# Fitting a nanobody to pyridoxine/pyridoxamine 5'-phosphate oxidase, residue by residue

Target, bacterial pyridoxine/pyridoxamine 5'-phosphate oxidase (possibly one domain of it): MSDRTPADRLAAERTDYGTGSLADEAANDPLALFDAWMAEAFERRESHGDLAEPTAVVLSTIAVGTNGGAADGADGGGDRAIRPRSRTVLLKGRDERGFVLYTNLDSDKGREVDANPSASLLLPWYPLQRQVRIEGLVEPVDPAKADAYFASRPRGSQISAWASRQSRPVDSRAALEAQYTAAQERFEGADVPRPPFWGGLRLVPDRIEFWQGRQNRLHDRIVVTRVGVDEQHDAAWEQHRLQP

Binder, the starting nanobody: QVQLVESGGGLVQTGGSLRLSCAASGRTDSTYATGWFRQAPGKEREFVSSIRRSSGGTFYANSVKGRFTISRDNAKNTVYLQMNSLKAEDTAVYYCAAIDTLFGFPFQIDAYEYWGQGTQVTVSS

Structure prediction before any mutation:
Amino acid sequence: MSDRTPADRLAAERTDYGTGSLADEAANDPLALFDAWMAEAFERRESHGDLAEPTAVVLSTIAVGTNGGAADGADGGGDRAIRPRSRTVLLKGRDERGFVLYTNLDSDKGREVDANPSASLLLPWYPLQRQVRIEGLVEPVDPAKADAYFASRPRGSQISAWASRQSRPVDSRAALEAQYTAAQERFEGADVPRPPFWGGLRLVPDRIEFWQGRQNRLHDRIVVTRVGVDEQHDAAWEQHRLQP
Amino acid sequence: QVQLVESGGGLVQTGGSLRLSCAASGRTDSTYATGWFRQAPGKEREFVSSIRRSSGGTFYANSVKGRFTISRDNAKNTVYLQMNSLKAEDTAVYYCAAIDTLFGFPFQIDAYEYWGQGTQVTVSS
């Protein structure tokens, strides 16, 4: 009985989720709850070091077939199909409307949200046995705010934004470094302006799920769904507990 | 371009109350949030509370939750911190600060661009 095979041990593996809980009304102010959970993720990094990137988020987008990539045909197979795409990005903050990131708008993610603004964010705070899922529509951030944020970045990062054609192939590491050097020379002695293809994207949420691991797989799942706006033009939310 | 001036600090006994004010001037319509931070002698400046300009949404450090209340008067461009049930560990210089850019979160000191000069709060036994 105690001499289980390695496969049996893997099948029996479980994590004891004994830390944290969500009350039935925990997400009365879901953006405030998000801020509180983000603060706890940063505190976890400070105290344990096992949550290295609290702002790392999986951005999922919708790809639709491209006019240039698919032949006109009756077969709507792979190239014409709607498909999900995902990648890790860094969440840069939030305002009262939603969750903000800055990116190359000509990248795969930028073109995908331009074509179909439906997207989701997933924050996998594994060391805290937490997850946040955010769904909604992406909109551009005001250009003036994008300019201010770009100007605050280190000069090297500003140059990289001009040098890289994100998501496009390049022949070698050396070729990429040459592109960086050329961008450095282009702006030598001057401030680096924000590239027109670099900007901010805001996901305006219509559904947020807070997930907290608990013992016996009775995990807390609290979902809020946008039902309108309040008198201050802020989102109004309906809250539900979901079964695990 | 935003100037912040704190007032209302002073000496108070344990269990007492104080109300701090943060008067803002200049380009106050560009800020997203106003926050309070505090620095005890020999310690780093720490987050206390914040309030968002448009929604009025509030956030509190765990150490002050339930005892402190942040509020605003937009007509006066003033943010208040009502501090009740004060403890000796609340003794510090209290700073008002404001966020203008969409970078960081309201509990992060590095997100705040504009700072007041501070007001002393001393809690004695």

## The site

The target is an enzyme that helps make the active form of vitamin B6. The patch considered here combines a helical face, where A32, F34, A36, M38, A39 and F42 offer greasy surface beside the acidic D35 and E43, with a strand edge running from K92 to D95. E96 follows that strand, and K145 sits on another helix nearby. Charges of both signs therefore lie close to hydrophobic ground.

The nanobody's three binding loops are CDR1, CDR2 and CDR3. Residues are numbered sequentially along each chain as shown, not by an antibody scheme. Both the structures and the binding effects below are a computer model's reasonable guesses; nothing has been measured. Each variant is compared with the parent sequence, meaning the best design so far. The starting nanobody is the first parent, and the model does not place it reliably on the target, so its contacts can't be described.

## CDR2 and CDR3 on an unsettled pose

The first variant carries S55L, which swaps a small polar CDR2 side chain for a greasy one. Taken on its own, S55L appears to be binding-neutral in the model. The pose remains uncertain, so the contacts offer no explanation, and the parent sequence stays as it was.

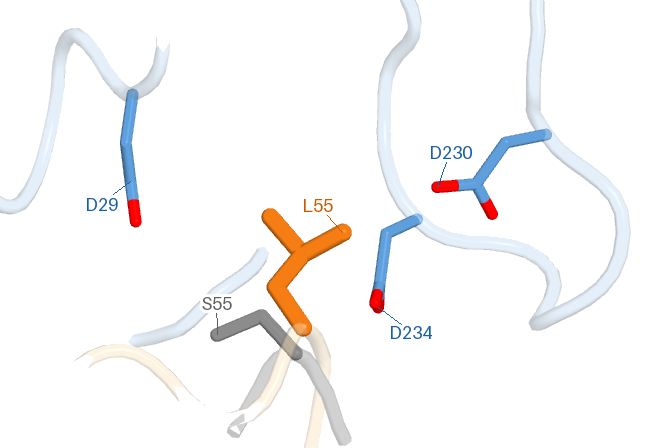
S55L, with the old side chain in gray, the new one in orange and the target's D29, D230 and D234 in blue, the old binder being laid onto the new pose. The close-ups each come from a single predicted structure, whose polar contacts are dashed; the description keeps to bonds found in a majority of the models.

Next is F105V, in the middle of CDR3, which trades a large aromatic ring for a small branched side chain. What happens to predicted binding with F105V is that it goes down. There is still no dependable pose; the loss of hydrophobic surface may be to blame. The parent sequence is kept.

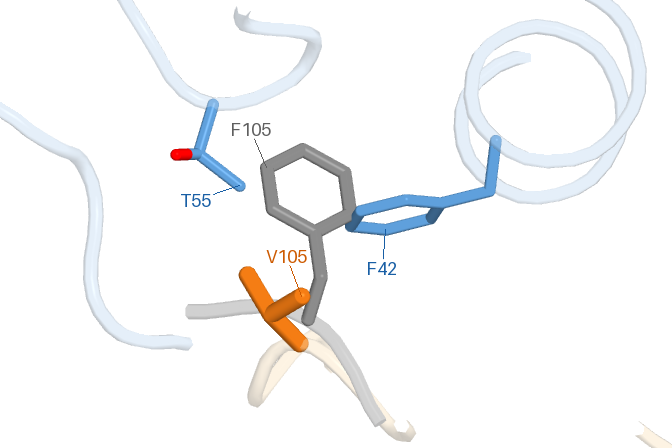
F105V near the target's F42 and T55, with the old binder laid onto the new pose.

The next variant has four mutations: R52A and S55D in CDR2, and L102P and G104N in CDR3. With all four introduced, the predicted affinity of the binder for the target falls. The pose is as unsettled as before, and nothing here separates one mutation's effect from another's. The parent is unchanged.

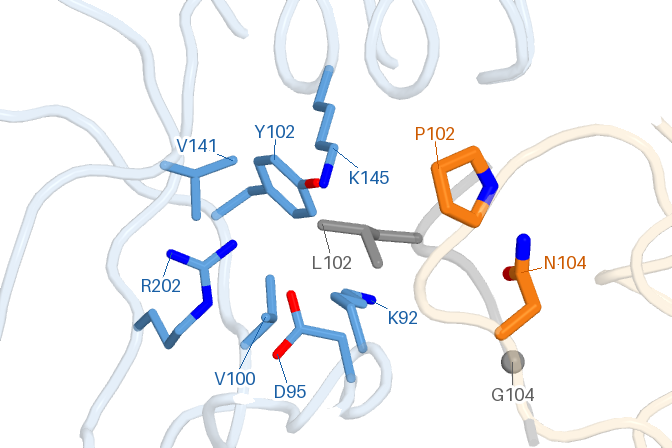
L102P and G104N beside target residues including K92, D95, Y102 and K145.

## Position 52 and the start of CDR3

R52Y replaces a positively charged CDR2 side chain with an aromatic one that can also hydrogen-bond. With R52Y, the binder is expected to bind more tightly. A trustworthy pose now appears, in which Y52 hydrogen-bonds to the target's D35 and R94 and lies against R94. A plausible reason is that tyrosine suits this mixed-charge spot, whereas arginine would sit near the like-charged R94. R52Y joins the parent sequence.

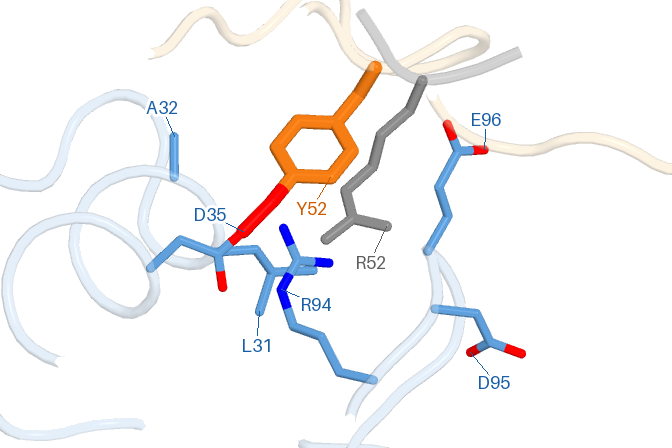
R52Y among target residues including D35, R94, D95 and E96.

T101A falls in CDR3, where T101 makes only slight contact with the target's A148. Next to the parent sequence, the T101A variant is predicted to bind the target better. A101 now grazes R94 and D95, while a backbone hydrogen bond from the binder's R53 to E96 disappears. Those shifts don't explain the gain. The mutation is carried forward.

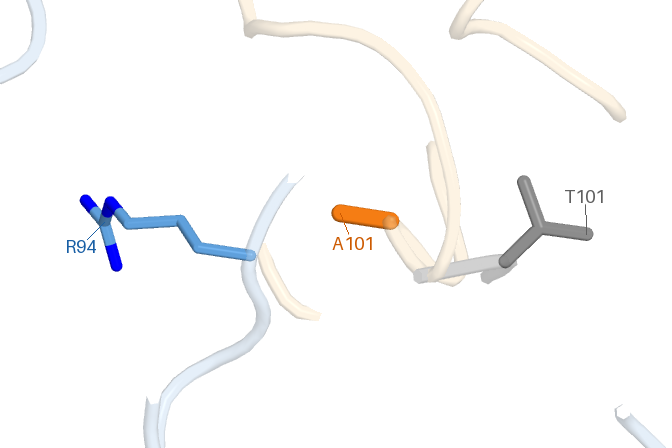
T101A near the target's R94, with the old binder laid onto the new pose.

## CDR1 and the far end of CDR2

Two mutations come together here: Y32E in CDR1 and F59L at the end of CDR2. Y32 hydrogen-bonds to D35 and R94 and rests on R94 and D95, while F59 covers A36 and A39. Taken together, Y32E and F59L appear to favor binding in the model. E32 forms a salt bridge with K145, and L59 sits against D35 and A36. The binder's F103 moves onto K145 and A148, but D100 loses its own salt bridge with K145, and L102 loses its contacts with D95 and Y102. The pair becomes part of the parent, with the credit still unassigned.

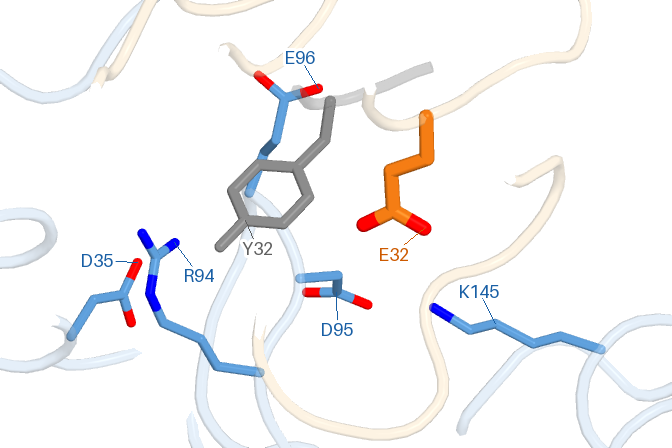
Y32E beside target residues including R94, D95 and K145.

Y52L returns to position 52, where the tyrosine leans on R94 and E96. What happens to predicted binding with Y52L is that it goes down. L52 makes only light contact with R94, and S55 loses its backbone hydrogen bond to E96. Leucine has neither the ring nor the hydroxyl of tyrosine, which probably matters beside charged residues. Y52 stays.

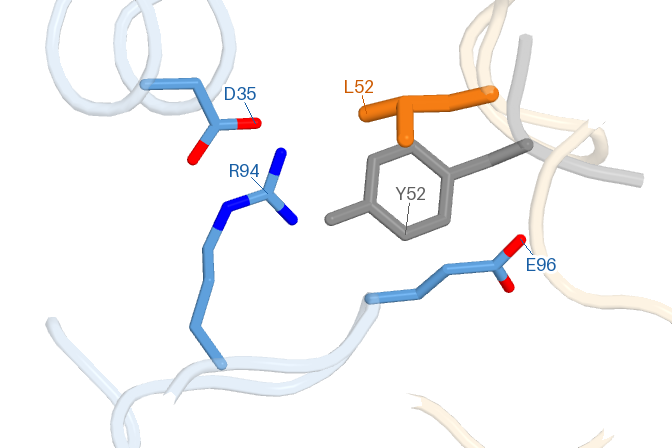
Y52L beside the target's D35, R94 and E96.

L59W puts a much bulkier ring where L59 touches D35 and A36. With L59W introduced, the predicted affinity of the binder for the target falls sharply. The model no longer finds a reliable pose. Phenylalanine was accommodated here earlier, so the likelier problem is tryptophan's size rather than aromaticity. L59 is retained.

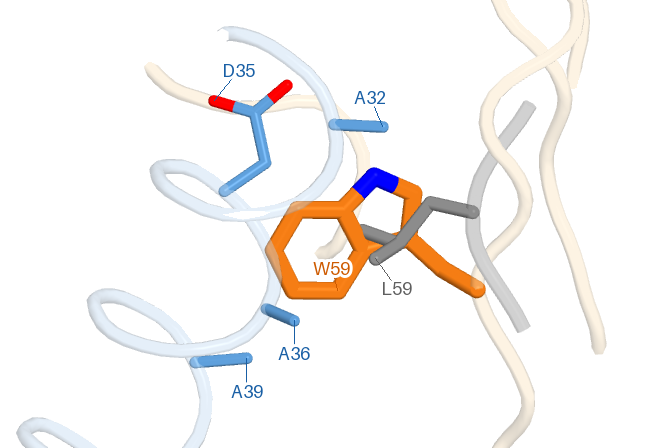
L59W against the target's A32, D35, A36 and A39.

E32Y reverses the CDR1 change, giving up the salt bridge between E32 and K145. With E32Y, the binder is expected to bind more tightly. The side chain of Y32 hydrogen-bonds to the backbone of R94 and rests on D95. D100 regains its salt bridge with K145, along with a backbone hydrogen bond, and L102 returns to D95, while F103 leaves K145 and A148. Perhaps two acids, at 32 and 100, are poor company around one lysine. E32Y enters the parent sequence, which now differs from the one before the paired mutations only by F59L. That isolates F59L as a predicted improvement.

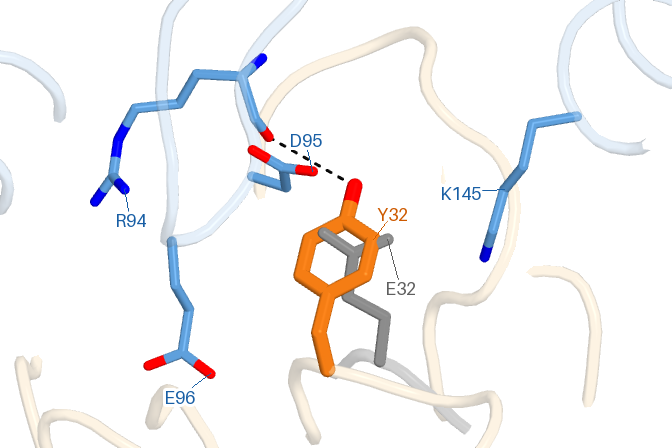
E32Y beside the target's R94, D95, E96 and K145.

## CDR2 and CDR3 around E96 and K145

S55Y and D100Y are made together. S55 hydrogen-bonds to E96 through both its backbone and its side chain; D100 holds K145 with a backbone hydrogen bond and a salt bridge. Next to the parent sequence, the S55Y and D100Y variant is predicted to bind the target much worse. Y55 reaches D29, E96 and D234 and hydrogen-bonds to R94, and the binder's N62 gains a hydrogen bond to E43. Y100 keeps only the backbone bond to K145, and Y52 draws away from E96. Losing the negative charge opposite K145 may contribute, but the two mutations can't be separated. Neither is kept.

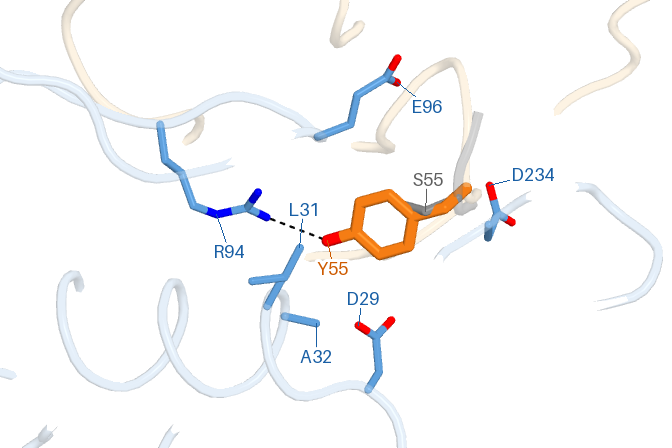
S55Y among target residues including D29, R94, E96 and D234.

L102A trims a CDR3 side chain that covers D95, V141 and K145, while its backbone hydrogen-bonds to Y102. Taken on its own, L102A appears to disfavor binding in the model. A102 keeps the backbone bond but not the side-chain contacts, and S55 loses its side-chain hydrogen bond to E96. The smaller hydrophobic surface is a reasonable explanation. L102 remains in the parent.

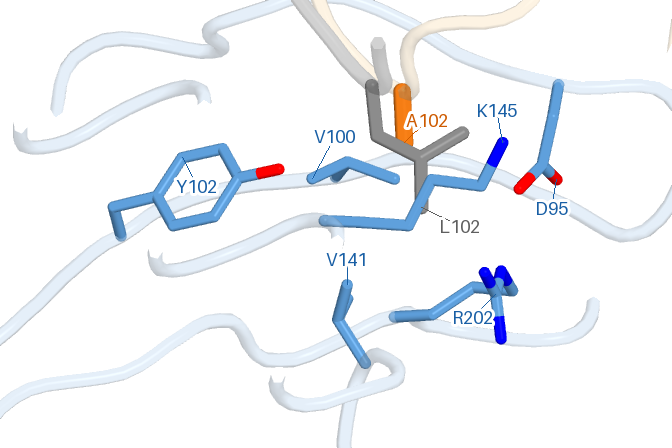
L102A beside target residues including D95, Y102, V141 and K145.

D100L removes the acid that pairs with K145. What happens to predicted binding with D100L is that it goes down a long way. L100 finds no lasting contact of its own, and L102 loses both its backbone bond to Y102 and its contact with V141. With tyrosine at 32, nothing else in the binder replaces the lost charge, which probably explains much of the drop. D100 stays.

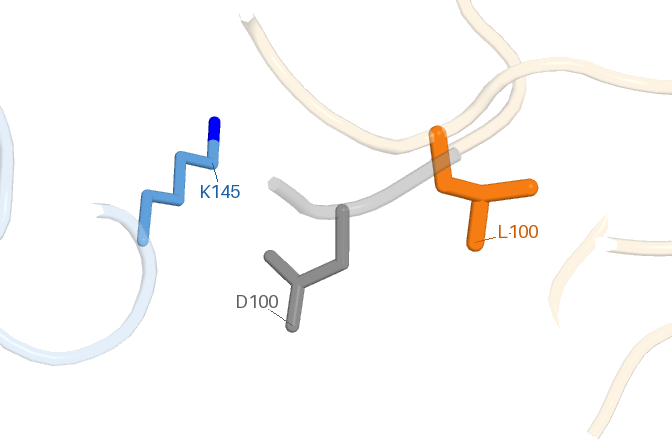
D100L beside the target's K145.

## CDR2 again, then all the loops

L59R places a long, positively charged side chain where leucine meets D35 and A36. With L59R introduced, the predicted affinity of the binder for the target drops steeply. The pose becomes unreliable again. Even with D35 nearby, a positive charge doesn't rescue this position, perhaps because its surroundings are largely hydrophobic. The parent keeps L59.

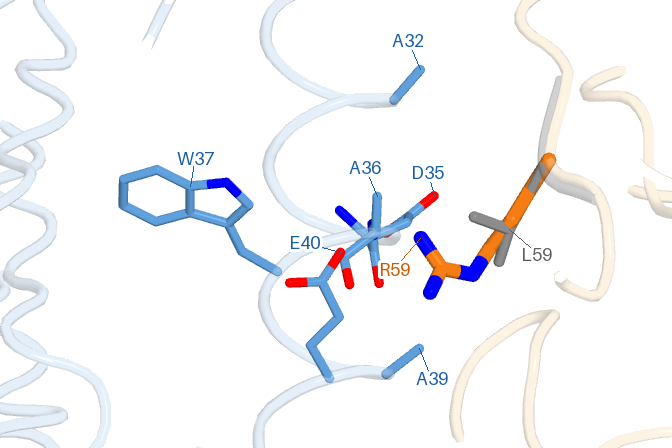
L59R near target residues including D35, A36, A39 and E40, with the variant laid onto the earlier design's pose.

Y52E replaces the tyrosine that hydrogen-bonds to D35 and R94 and lies along R94 and E96. With Y52E, the binder is expected to bind less tightly. E52 does form a salt bridge with R94, and Y32 moves against R94 too. But E52 also sits close to D29 and D35, where like charges likely repel, and the hydrogen bonds from S54 and S55 to E96 are reduced or lost. Y52 holds its place.

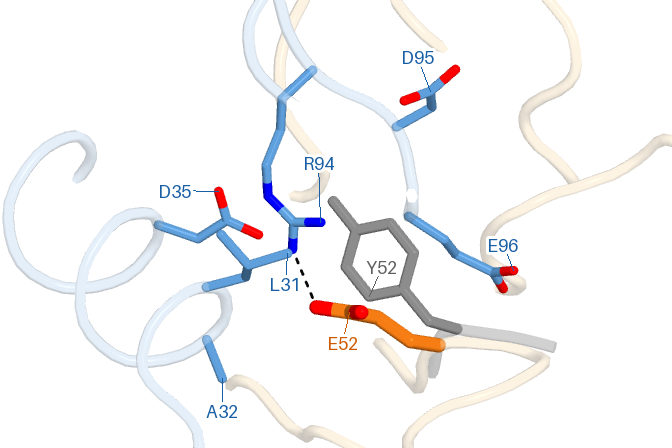
Y52E among target residues including D35, R94, D95 and E96.

The following variant combines Y32H, S54N, G104D and F107V. In the parent, Y32 contacts R94 and D95, S54 hydrogen-bonds to E96, G104 pairs backbone to backbone with K92, and F107 covers M38, A39 and F42. Next to the parent sequence, this variant is predicted to bind the target much worse. The pose falls apart, so no single mutation can be blamed. None is adopted.

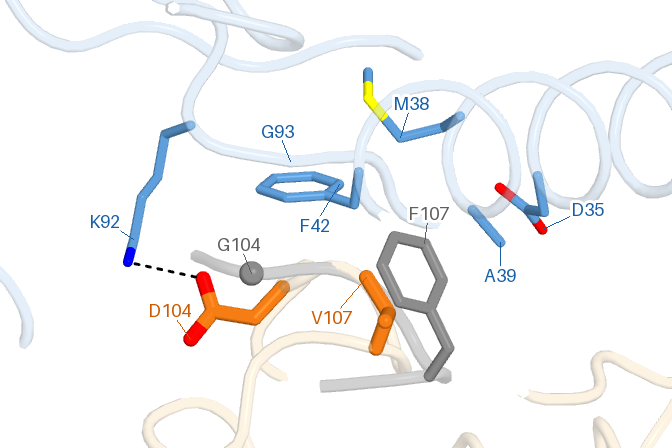
F107V and G104D beside target residues including M38, F42 and K92.

## Where CDR1 meets CDR3

Y32E, I99F, D100L and L102A are made together. Y32 holds the R94 backbone and D95, I99 has no lasting contact, D100 pairs with K145, and L102 covers D95, V141 and K145. Taken together, the four mutations appear to favor binding in the model. E32 takes up the salt bridge with K145, hydrogen-bonds to the backbone of E96 and touches D95 and E96, despite the like charge of D95. F99 brushes R94, L100 barely reaches K145, and A102 keeps its backbone bond to Y102. A101 now meets D95, while Y52 loses its hydrogen bonds to D35 and R94. E32 may stand in for the missing acid at 100, which would explain why D100L is tolerated here. This variant becomes the parent.

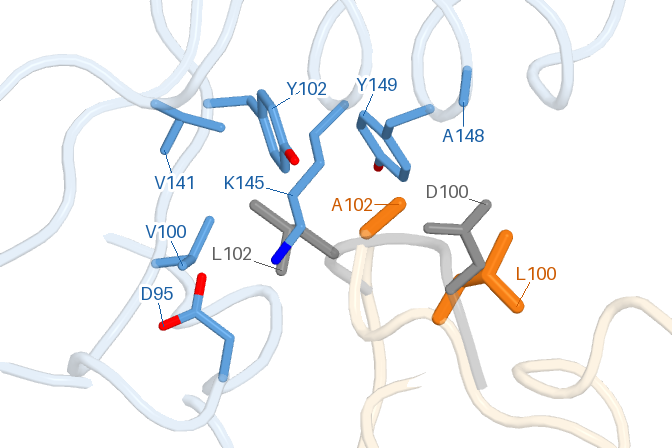
L102A and D100L beside target residues including D95, Y102, V141 and K145.

It is also the best design overall, predicted to bind far better than the starting nanobody.

Final binder: QVQLVESGGGLVQTGGSLRLSCAASGRTDSTEATGWFRQAPGKEREFVSSIYRSSGGTLYANSVKGRFTISRDNAKNTVYLQMNSLKAEDTAVYYCAAFLAAFGFPFQIDAYEYWGQGTQVTVSS

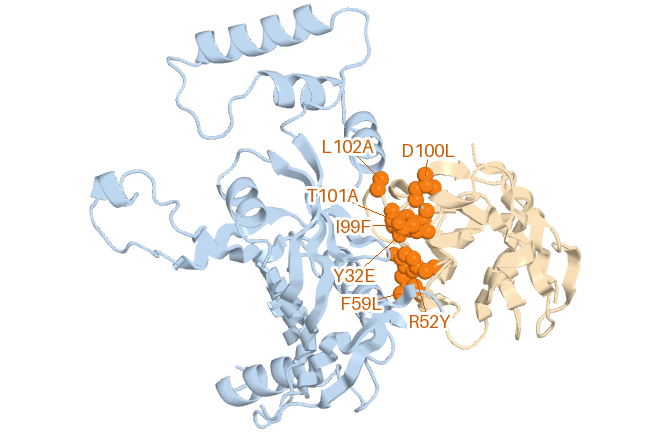
The whole final complex, with the target in pale blue, the binder in pale orange and the side chains that differ from the start as orange spheres.

## What this target wants from a binder

The predictions favor tyrosine at position 52, beside R94 and E96. Leucine and glutamate both do worse there, so neither grease nor charge alone is enough. Position 59 favors leucine against D35 and A36; phenylalanine is workable, but tryptophan and arginine are strongly disfavored.

K145 appears to want one acidic partner, from either position 32 or position 100. Tyrosine at 32 works with aspartate at 100, and glutamate at 32 works with leucine at 100. Removing the acid at 100 without supplying one at 32 is best avoided. Position 102 depends on its surroundings: alanine hurts alone but appears in the best design.

Alanine at 101 is favored, for unclear reasons. In CDR3, F103, F105 and F107 supply aromatic surface, with F105 and F107 covering the helix around M38. Shrinking F105 is predicted to hurt; F107V was seen only in a losing combination. G104, which pairs with K92, is likewise best left alone, though its replacements were never isolated.

Near E96, small serines at 54 and 55 make useful hydrogen bonds in the final model. The case for keeping them is tentative: S55L was neutral at the start, and the other replacements came only in combinations.